# Reading a minibinder interface against RimI, mutation by mutation

The target is the ribosomal protein S18 acetylase RimI from Anoxynatronum, possibly a single domain of it: MKIQYHQSSLQDAPDMFTLFQQLKQEQQEVSFTDATNTEDIITWMNTEGNYFYVARTNQQVIGVLRATRGTCEQQHACHVTIAVSSDYRQQGIAKSLVLFGLSDLKTAGVKIARALIFSDNKASLNTLMAAGFSISGSIVKHHYHHQRNTYIDDVILFKEL

The starting design is a 94-residue helical minibinder: GLPGMTRRERERAERISEIQDREAETTGEILDALQEAEEAPGDRAEAIAEIRAAIERYERRVDRQPELGPREARQLGYNIRFMRRMLRRVEAAQ

The binder's helix 1 lies along the target helix bearing Lys122, Asn126, Met129 and Ala130, and also reaches target Lys95 and Arg148. Helix 3 meets target strands around Ser134 to Ser138, Phe158 and Glu160. Here, residues numbered 95 or higher are the target's, and lower numbers are the binder's.

Every structure and binding change described is a computational prediction, not an observation. Each round mutates the running best, initially the starting design, and is compared with it.

## Round 1: Tyr78Arg

Tyr78, on helix 3, rests against target Phe158. The Tyr78Arg variant's predicted binding is far superior, and it becomes the running best. Arg78 keeps Phe158 and adds Ser134, to which later models show it hydrogen bonding. Arginine probably suits this spot because its long stem can lie against a ring while its tip finds a polar partner.

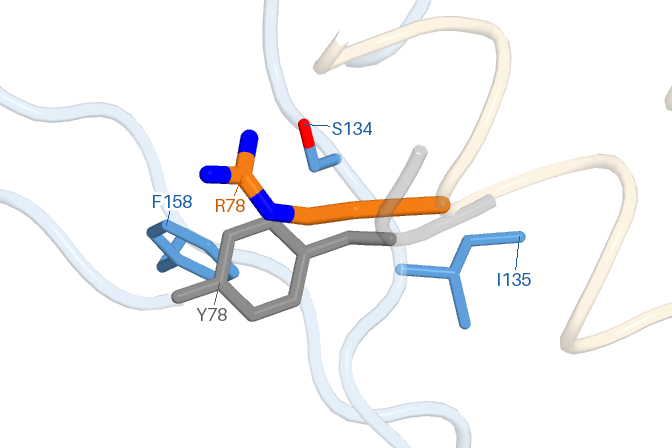
Tyr78Arg with target Ser134, Ile135 and Phe158, showing the old side chain in gray, the new in orange and target residues in blue. Each close-up shows one of several predicted models, with close polar atoms joined by dashes; only those that persist from model to model count as bonds in the text.

## Round 2: Phe82Tyr

Phe82, one turn further along, covers target Ile135, Gly137 and Ser138. The model suggests that Phe82Tyr raises affinity, so it is kept. Tyr82 touches the same residues, and the contacts do not explain the gain.

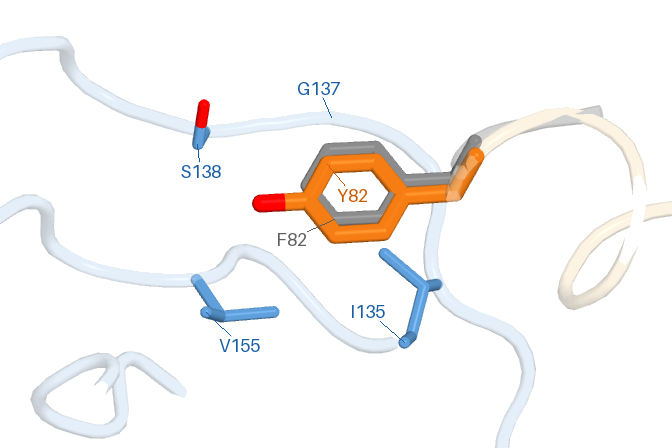
Phe82Tyr with target Ile135, Gly137, Ser138 and Val155.

## Round 3: Ala24Gly, Glu29Arg, Arg71Glu, Arg89Ser

On helix 1, Ala24 nestles against Asn126, Met129 and Ala130, and Glu29 grazes Lys122. On helix 3, Arg71 hydrogen bonds to the Glu160 backbone and Arg89 forms a salt bridge with Asp153. The set is predicted to be strongly affinity-reducing and is dropped. The variant cannot be placed reliably. Like charges facing Lys122 and Glu160 are plausible causes, as is helix-loosening glycine, but none is isolated.

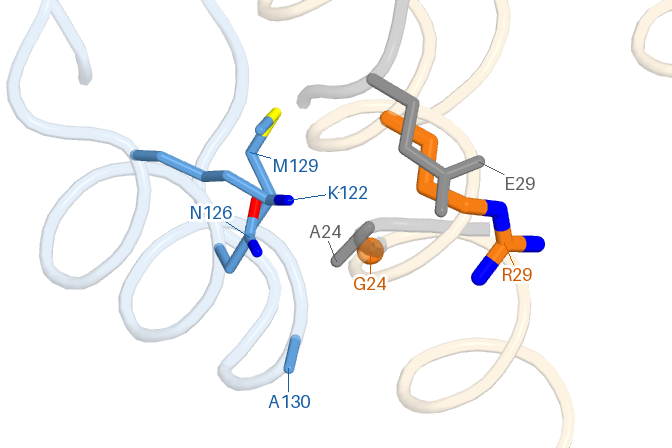
Ala24Gly and Glu29Arg with target Lys122, Asn126, Met129 and Ala130.

## Round 4: Gly1Ser, Glu29Asp

Gly1, at the binder's N-terminus, has no stable target contact, and Glu29 only brushes Lys122. Carrying both mutations, the binder is expected to attach more firmly, and both go forward. Asp29 forms a salt bridge with Lys122, while Ser1 stays unengaged. The shorter acid may position its charge better, though it is not tested alone.

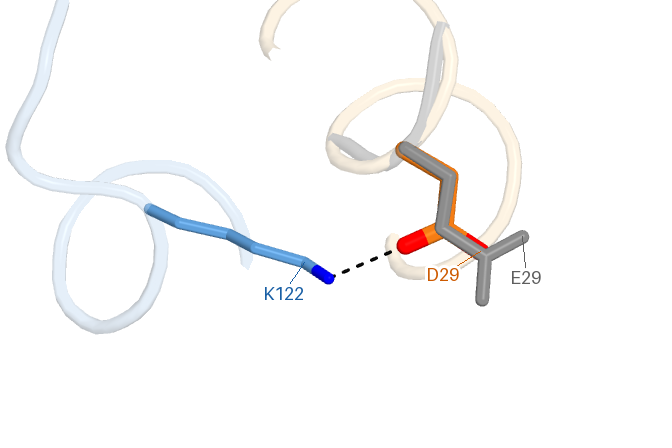
Glu29Asp with target Lys122.

## Round 5: Ala24Glu, Arg78Gln

Ala24 sits against the target helix, and Arg78 engages Ser134 and Phe158. When both mutations are applied, modelled binding weakens greatly, and they are rejected. No dependable pose emerges. Glutamate may crowd the helix, or glutamine may lack arginine's reach.

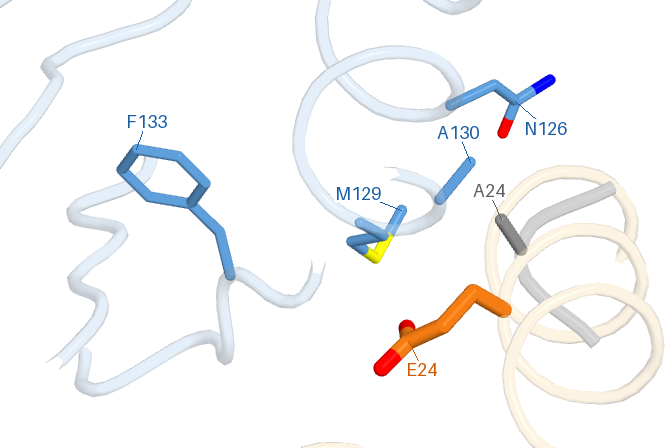
Ala24Glu with target Asn126, Met129, Ala130 and Phe133.

## Round 6: Ala24Ser, Arg89Pro

Ala24 contacts Asn126, Met129 and Ala130, while Arg89 pairs with Asp153. This variant's computed binding is far inferior, and it is discarded. Ser24 keeps those neighbours and adds a hydrogen bond to the Asn126 backbone, but Pro89 loses the salt bridge. Proline also disrupts helices, so serine may not be the cause.

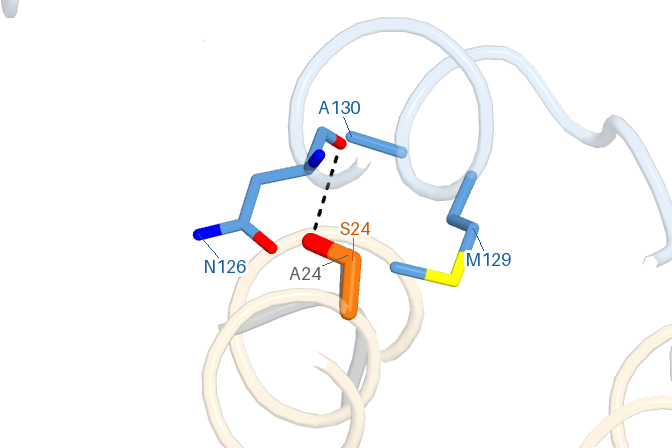
Ala24Ser with target Asn126, Met129 and Ala130.

## Round 7: Arg60Ala

Arg60, on helix 2, makes no lasting target contact. The model leaves affinity about where it was, and the running best stands. Ala60 is equally uninvolved, consistent with a position outside the interface.

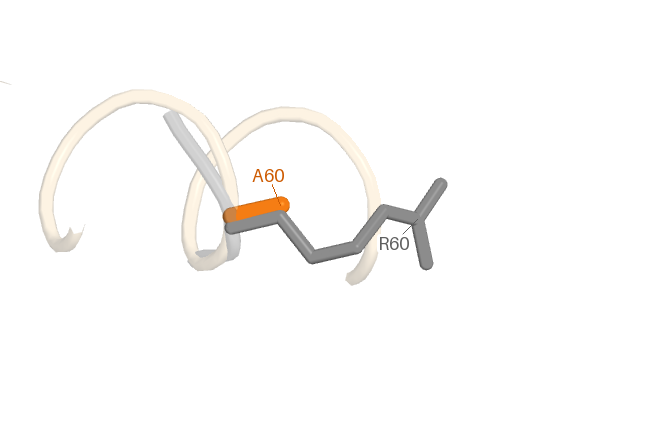
Arg60Ala, with no target residue near enough to draw.

## Round 8: Met86Gln

Met86, on helix 3, skims target Asp153. Met86Gln is predicted to be roughly affinity-neutral and is not adopted. Gln86 lightly touches Ser138 and Asp153, apparently too loosely to matter.

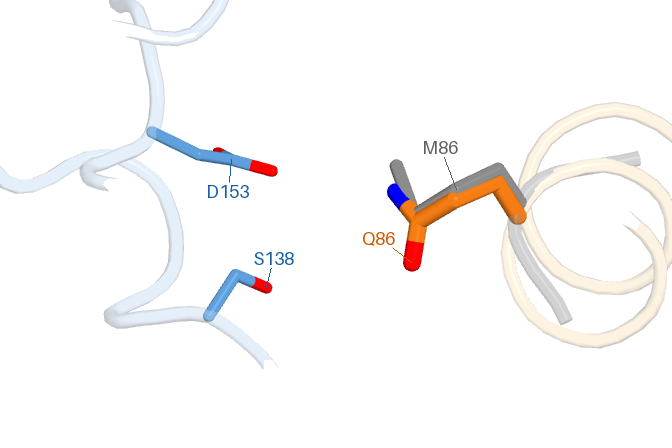
Met86Gln with target Ser138 and Asp153.

## Round 9: Gly28His, Leu31Lys

On helix 1, Gly28 lies just within reach of Lys122, Asn126 and Met129, and Leu31 of Ile135. With these mutations, the binder is expected to hold much less firmly, so neither stays. His28 presses against Lys122 and Asn126, and Lys31 grazes a largely hydrophobic patch including Leu125, Ile135 and Val155. Lys122 trades binder Asp29 for Glu25. Added bulk and a poorly placed charge may outweigh the new contacts.

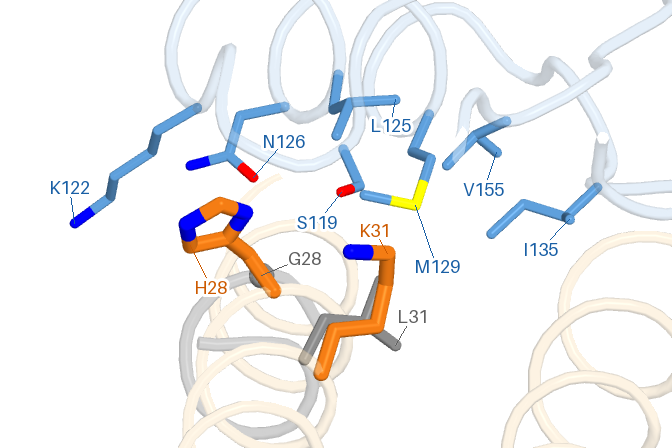
Gly28His and Leu31Lys with target Lys122, Leu125, Asn126, Ile135 and Val155.

## Round 10: Ser17Leu, Asp29Ser

Ser17, on helix 1, hydrogen bonds to Lys95, and Asp29 pairs with Lys122. With both replaced, predicted binding weakens sharply, and the pair is dropped. Leu17 and Ser29 only brush their lysines. Binder Glu25 picks up Lys122 and Asn126, apparently without making up for the lost polar anchors.

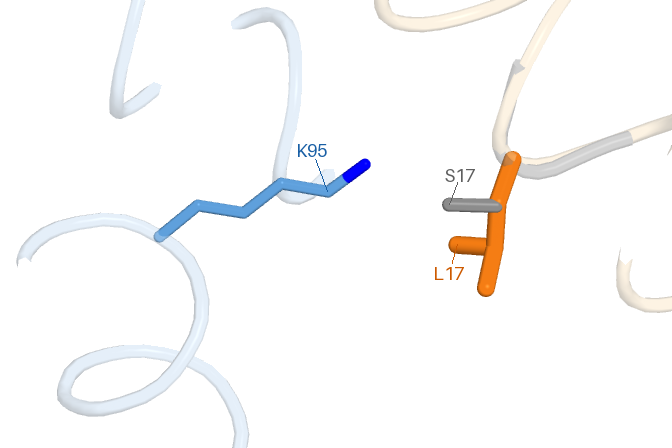
Ser17Leu with target Lys95.

## Round 11: Gln20Glu, Arg71Glu

Gln20, on helix 1, leans on Ala130, and Arg71 bonds to the Glu160 backbone. The variant's modelled binding is inferior, and it is set aside. Glu20 merely skims Lys95, Ala130 and Gly132, while Glu71 loses touch with the target. Glutamate cannot donate arginine's hydrogen bond and may be repelled by Glu160, though either mutation could contribute.

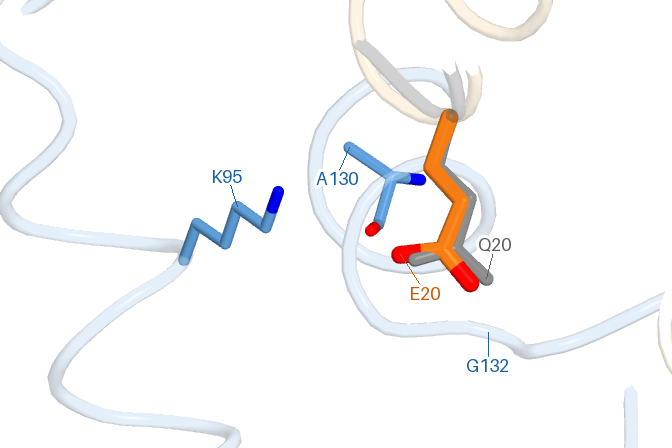
Gln20Glu with target Lys95, Ala130 and Gly132.

## Round 12: Ala24Trp

Ala24 points its methyl group at Asn126, Met129 and Ala130. The model suggests far lower affinity for Ala24Trp, which is rejected. It yields no trustworthy pose. This mutation comes alone, so it implicates position 24 directly: the helices probably sit too close for a large ring.

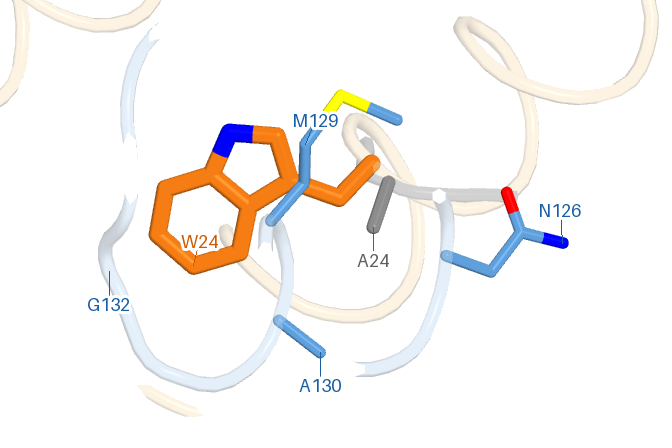
Ala24Trp with target Asn126, Met129, Ala130 and Gly132.

## Round 13: Gln20Glu, Ala24Arg, Arg78Leu, Arg89Lys

Gln20 and Ala24 meet the target helix, Arg78 meets Ser134 and Phe158, and Arg89 meets Asp153. The combination is computed to be strongly affinity-reducing and is discarded. Its placement is uncertain. Crowding at 24 would echo round 12, but leucine also removes the hydrogen-bonding tip at 78.

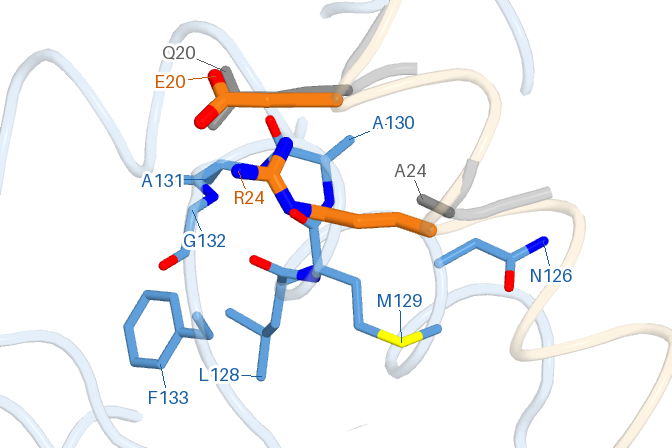
Ala24Arg and Gln20Glu, laid onto the earlier design's pose, with target Asn126, Met129, Ala130 and Gly132.

## Round 14: Ser17Asp, Asp32Gln, Tyr58Lys, Ala73Gln

Ser17 hydrogen bonds to Lys95, and Asp32 forms a salt bridge with Lys122. Tyr58 (helix 2) and Ala73 (helix 3) have no steady target partners. Carrying all four mutations, the binder is predicted to attach more firmly, making this the running best. Asp17 gains a salt bridge to Lys95 and retains the backbone hydrogen bond, Gln32 hydrogen bonds to Lys122, and the other two remain unengaged. The new charge pair is a plausible source of the gain, but is not isolated.

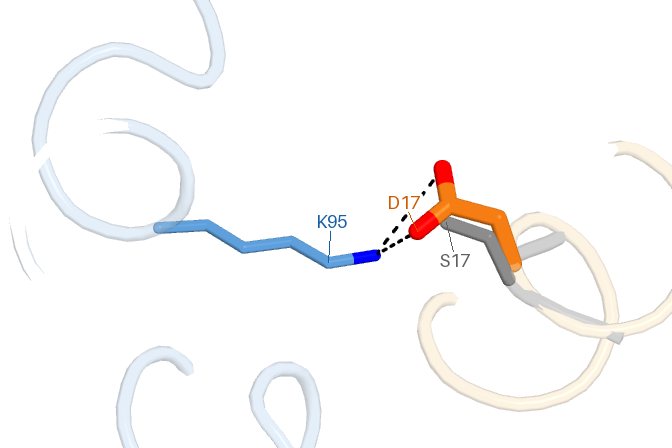
Ser17Asp with target Lys95.

## Round 15: Tyr82Leu, Arg89Tyr

Tyr82 spans Ile135, Gly137 and Ser138, and Arg89 pairs with Asp153. With these mutations, binding is expected to weaken greatly, so both are dropped. Leu82 contacts Ile135, Ser136 and Gly137 but loses Ser138, and Tyr89 settles against Val140 in place of the salt bridge. Helix 1 contacts shift too. Losing the flat ring, the charge pair or both may be responsible.

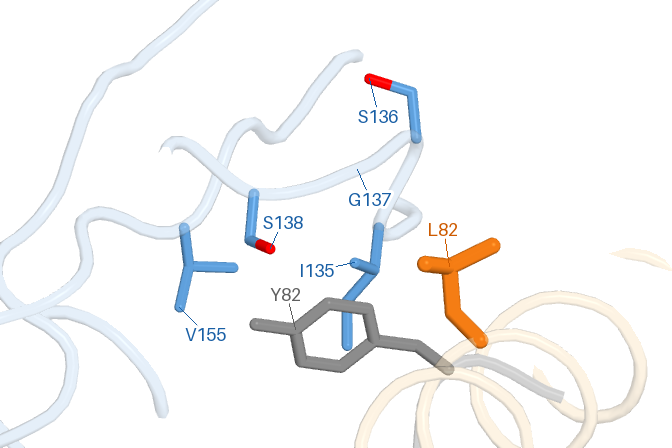
Tyr82Leu with target Ile135, Ser136, Gly137, Ser138 and Val155.

## Round 16: Ala24Asp, Arg78Ala

Ala24 fits against the target helix, while Arg78 reaches Ser134 and Phe158. This variant's predicted binding is far inferior, and it is not kept. No convincing complex forms. Aspartate probably puts charge into a tight space, and alanine removes most of the side chain at 78.

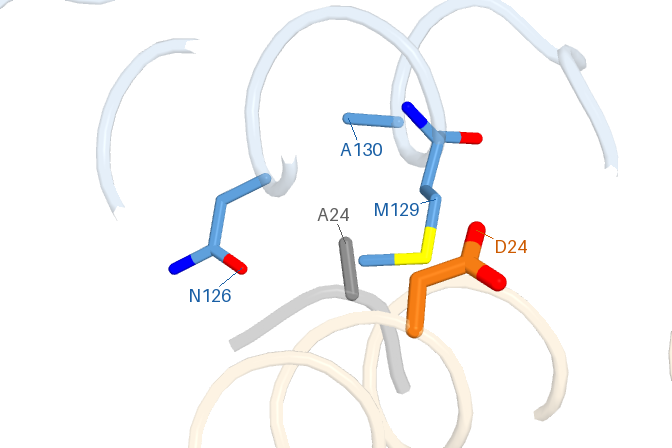
Ala24Asp with target Asn126, Met129 and Ala130.

## Round 17: Glu25Gln, Gly28Phe, Glu39Lys, Asn79Val

Glu25 and Gly28 lightly touch the target helix. Glu39 pairs with Arg148 and contacts Thr150, and Asn79 hydrogen bonds to the Ile135 backbone. The model suggests much lower affinity, and the running best stands. Gln25 bonds to Asn126 and Phe28 lies against Lys122 and Leu125, but Asp29 and Gln32 lose their bonds to Lys122. Lys39 disengages, and Val79 touches Ile135 without a hydrogen bond. As in round 9, bulk at 28 may disturb Lys122, though the other losses could matter as much.

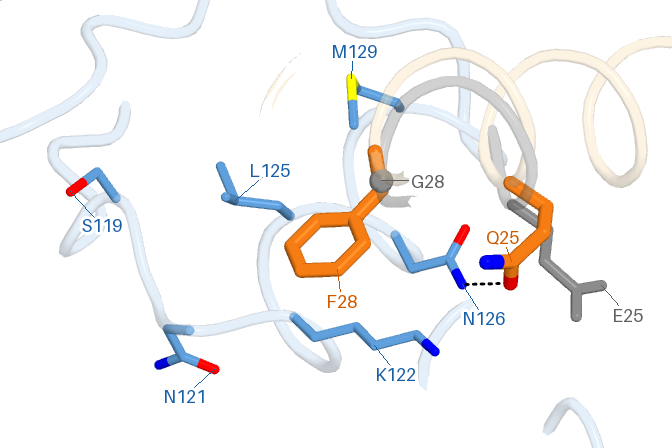
Gly28Phe and Glu25Gln with target Lys122, Leu125, Asn126 and Met129.

## Round 18: Tyr82Arg, Arg85Met

Tyr82 covers the target strand, and nearby Arg85 grazes Ser136 and Gly137. The pair is predicted to be strongly affinity-reducing and is rejected. Arg82 keeps Ile135 and bonds to the Ser136 backbone but leaves Gly137 and Ser138. Met85 disengages, and helix 1 contacts rearrange. Together with round 15, this suggests that a ring suits position 82, although neither round isolates it.

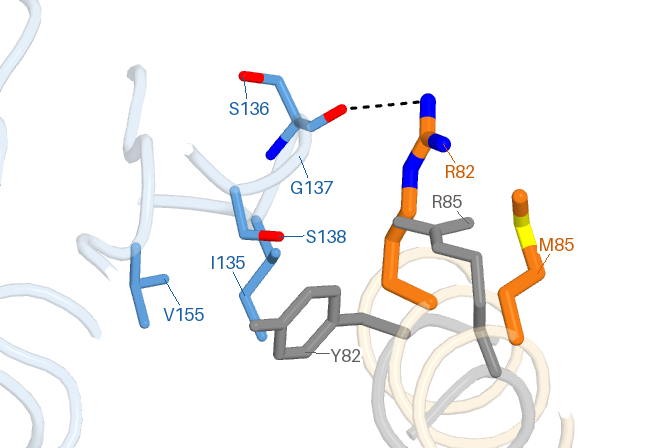
Tyr82Arg and Arg85Met with target Ile135, Ser136, Gly137, Ser138 and Val155.

## The final design

The overall best comes from round 14: SLPGMTRRERERAERIDEIQDREAETTGDILQALQEAEEAPGDRAEAIAEIRAAIERKERRVDRQPELGPREQRQLGRNIRYMRRMLRRVEAAQ

It carries Gly1Ser, Ser17Asp, Glu29Asp, Asp32Gln, Tyr58Lys, Ala73Gln, Tyr78Arg and Phe82Tyr. It is predicted to bind far better than the starting design, with a confidently modelled interface.

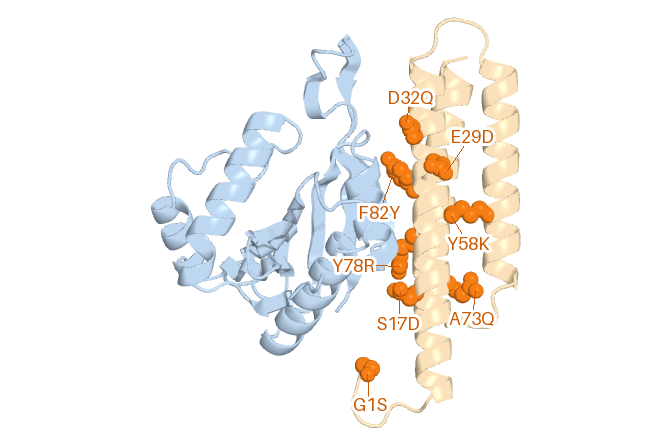
The final complex, with the target in pale blue, the binder in pale orange and side chains that differ from the start as orange spheres.

## What this target wants

The predictions most clearly favor arginine at binder position 78, against Ser134 and Phe158, and tyrosine at 82, over Ile135, Gly137 and Ser138. Each improves predicted binding on its own. They also favor alanine at 24, facing the target helix. Every variant replacing it fares far worse, though only tryptophan is tested alone.

Around this core, the favored design matches the target's charges: Asp17 and Asp21 meet Lys95, Asp29 and neutral Gln32 meet Lys122, Glu39 meets Arg148, and Arg89 meets Asp153. Arg71, Gln75 and Asn79 hydrogen bond to the target backbone. Support for these positions comes from combined mutations or the modelled structure alone.

The predictions argue against bulk at 24 and, more tentatively, against bulk at 28, losing the ring at 82 and removing charge partners. New contacts alone are no guarantee, since several variants gain them while predicted binding falls.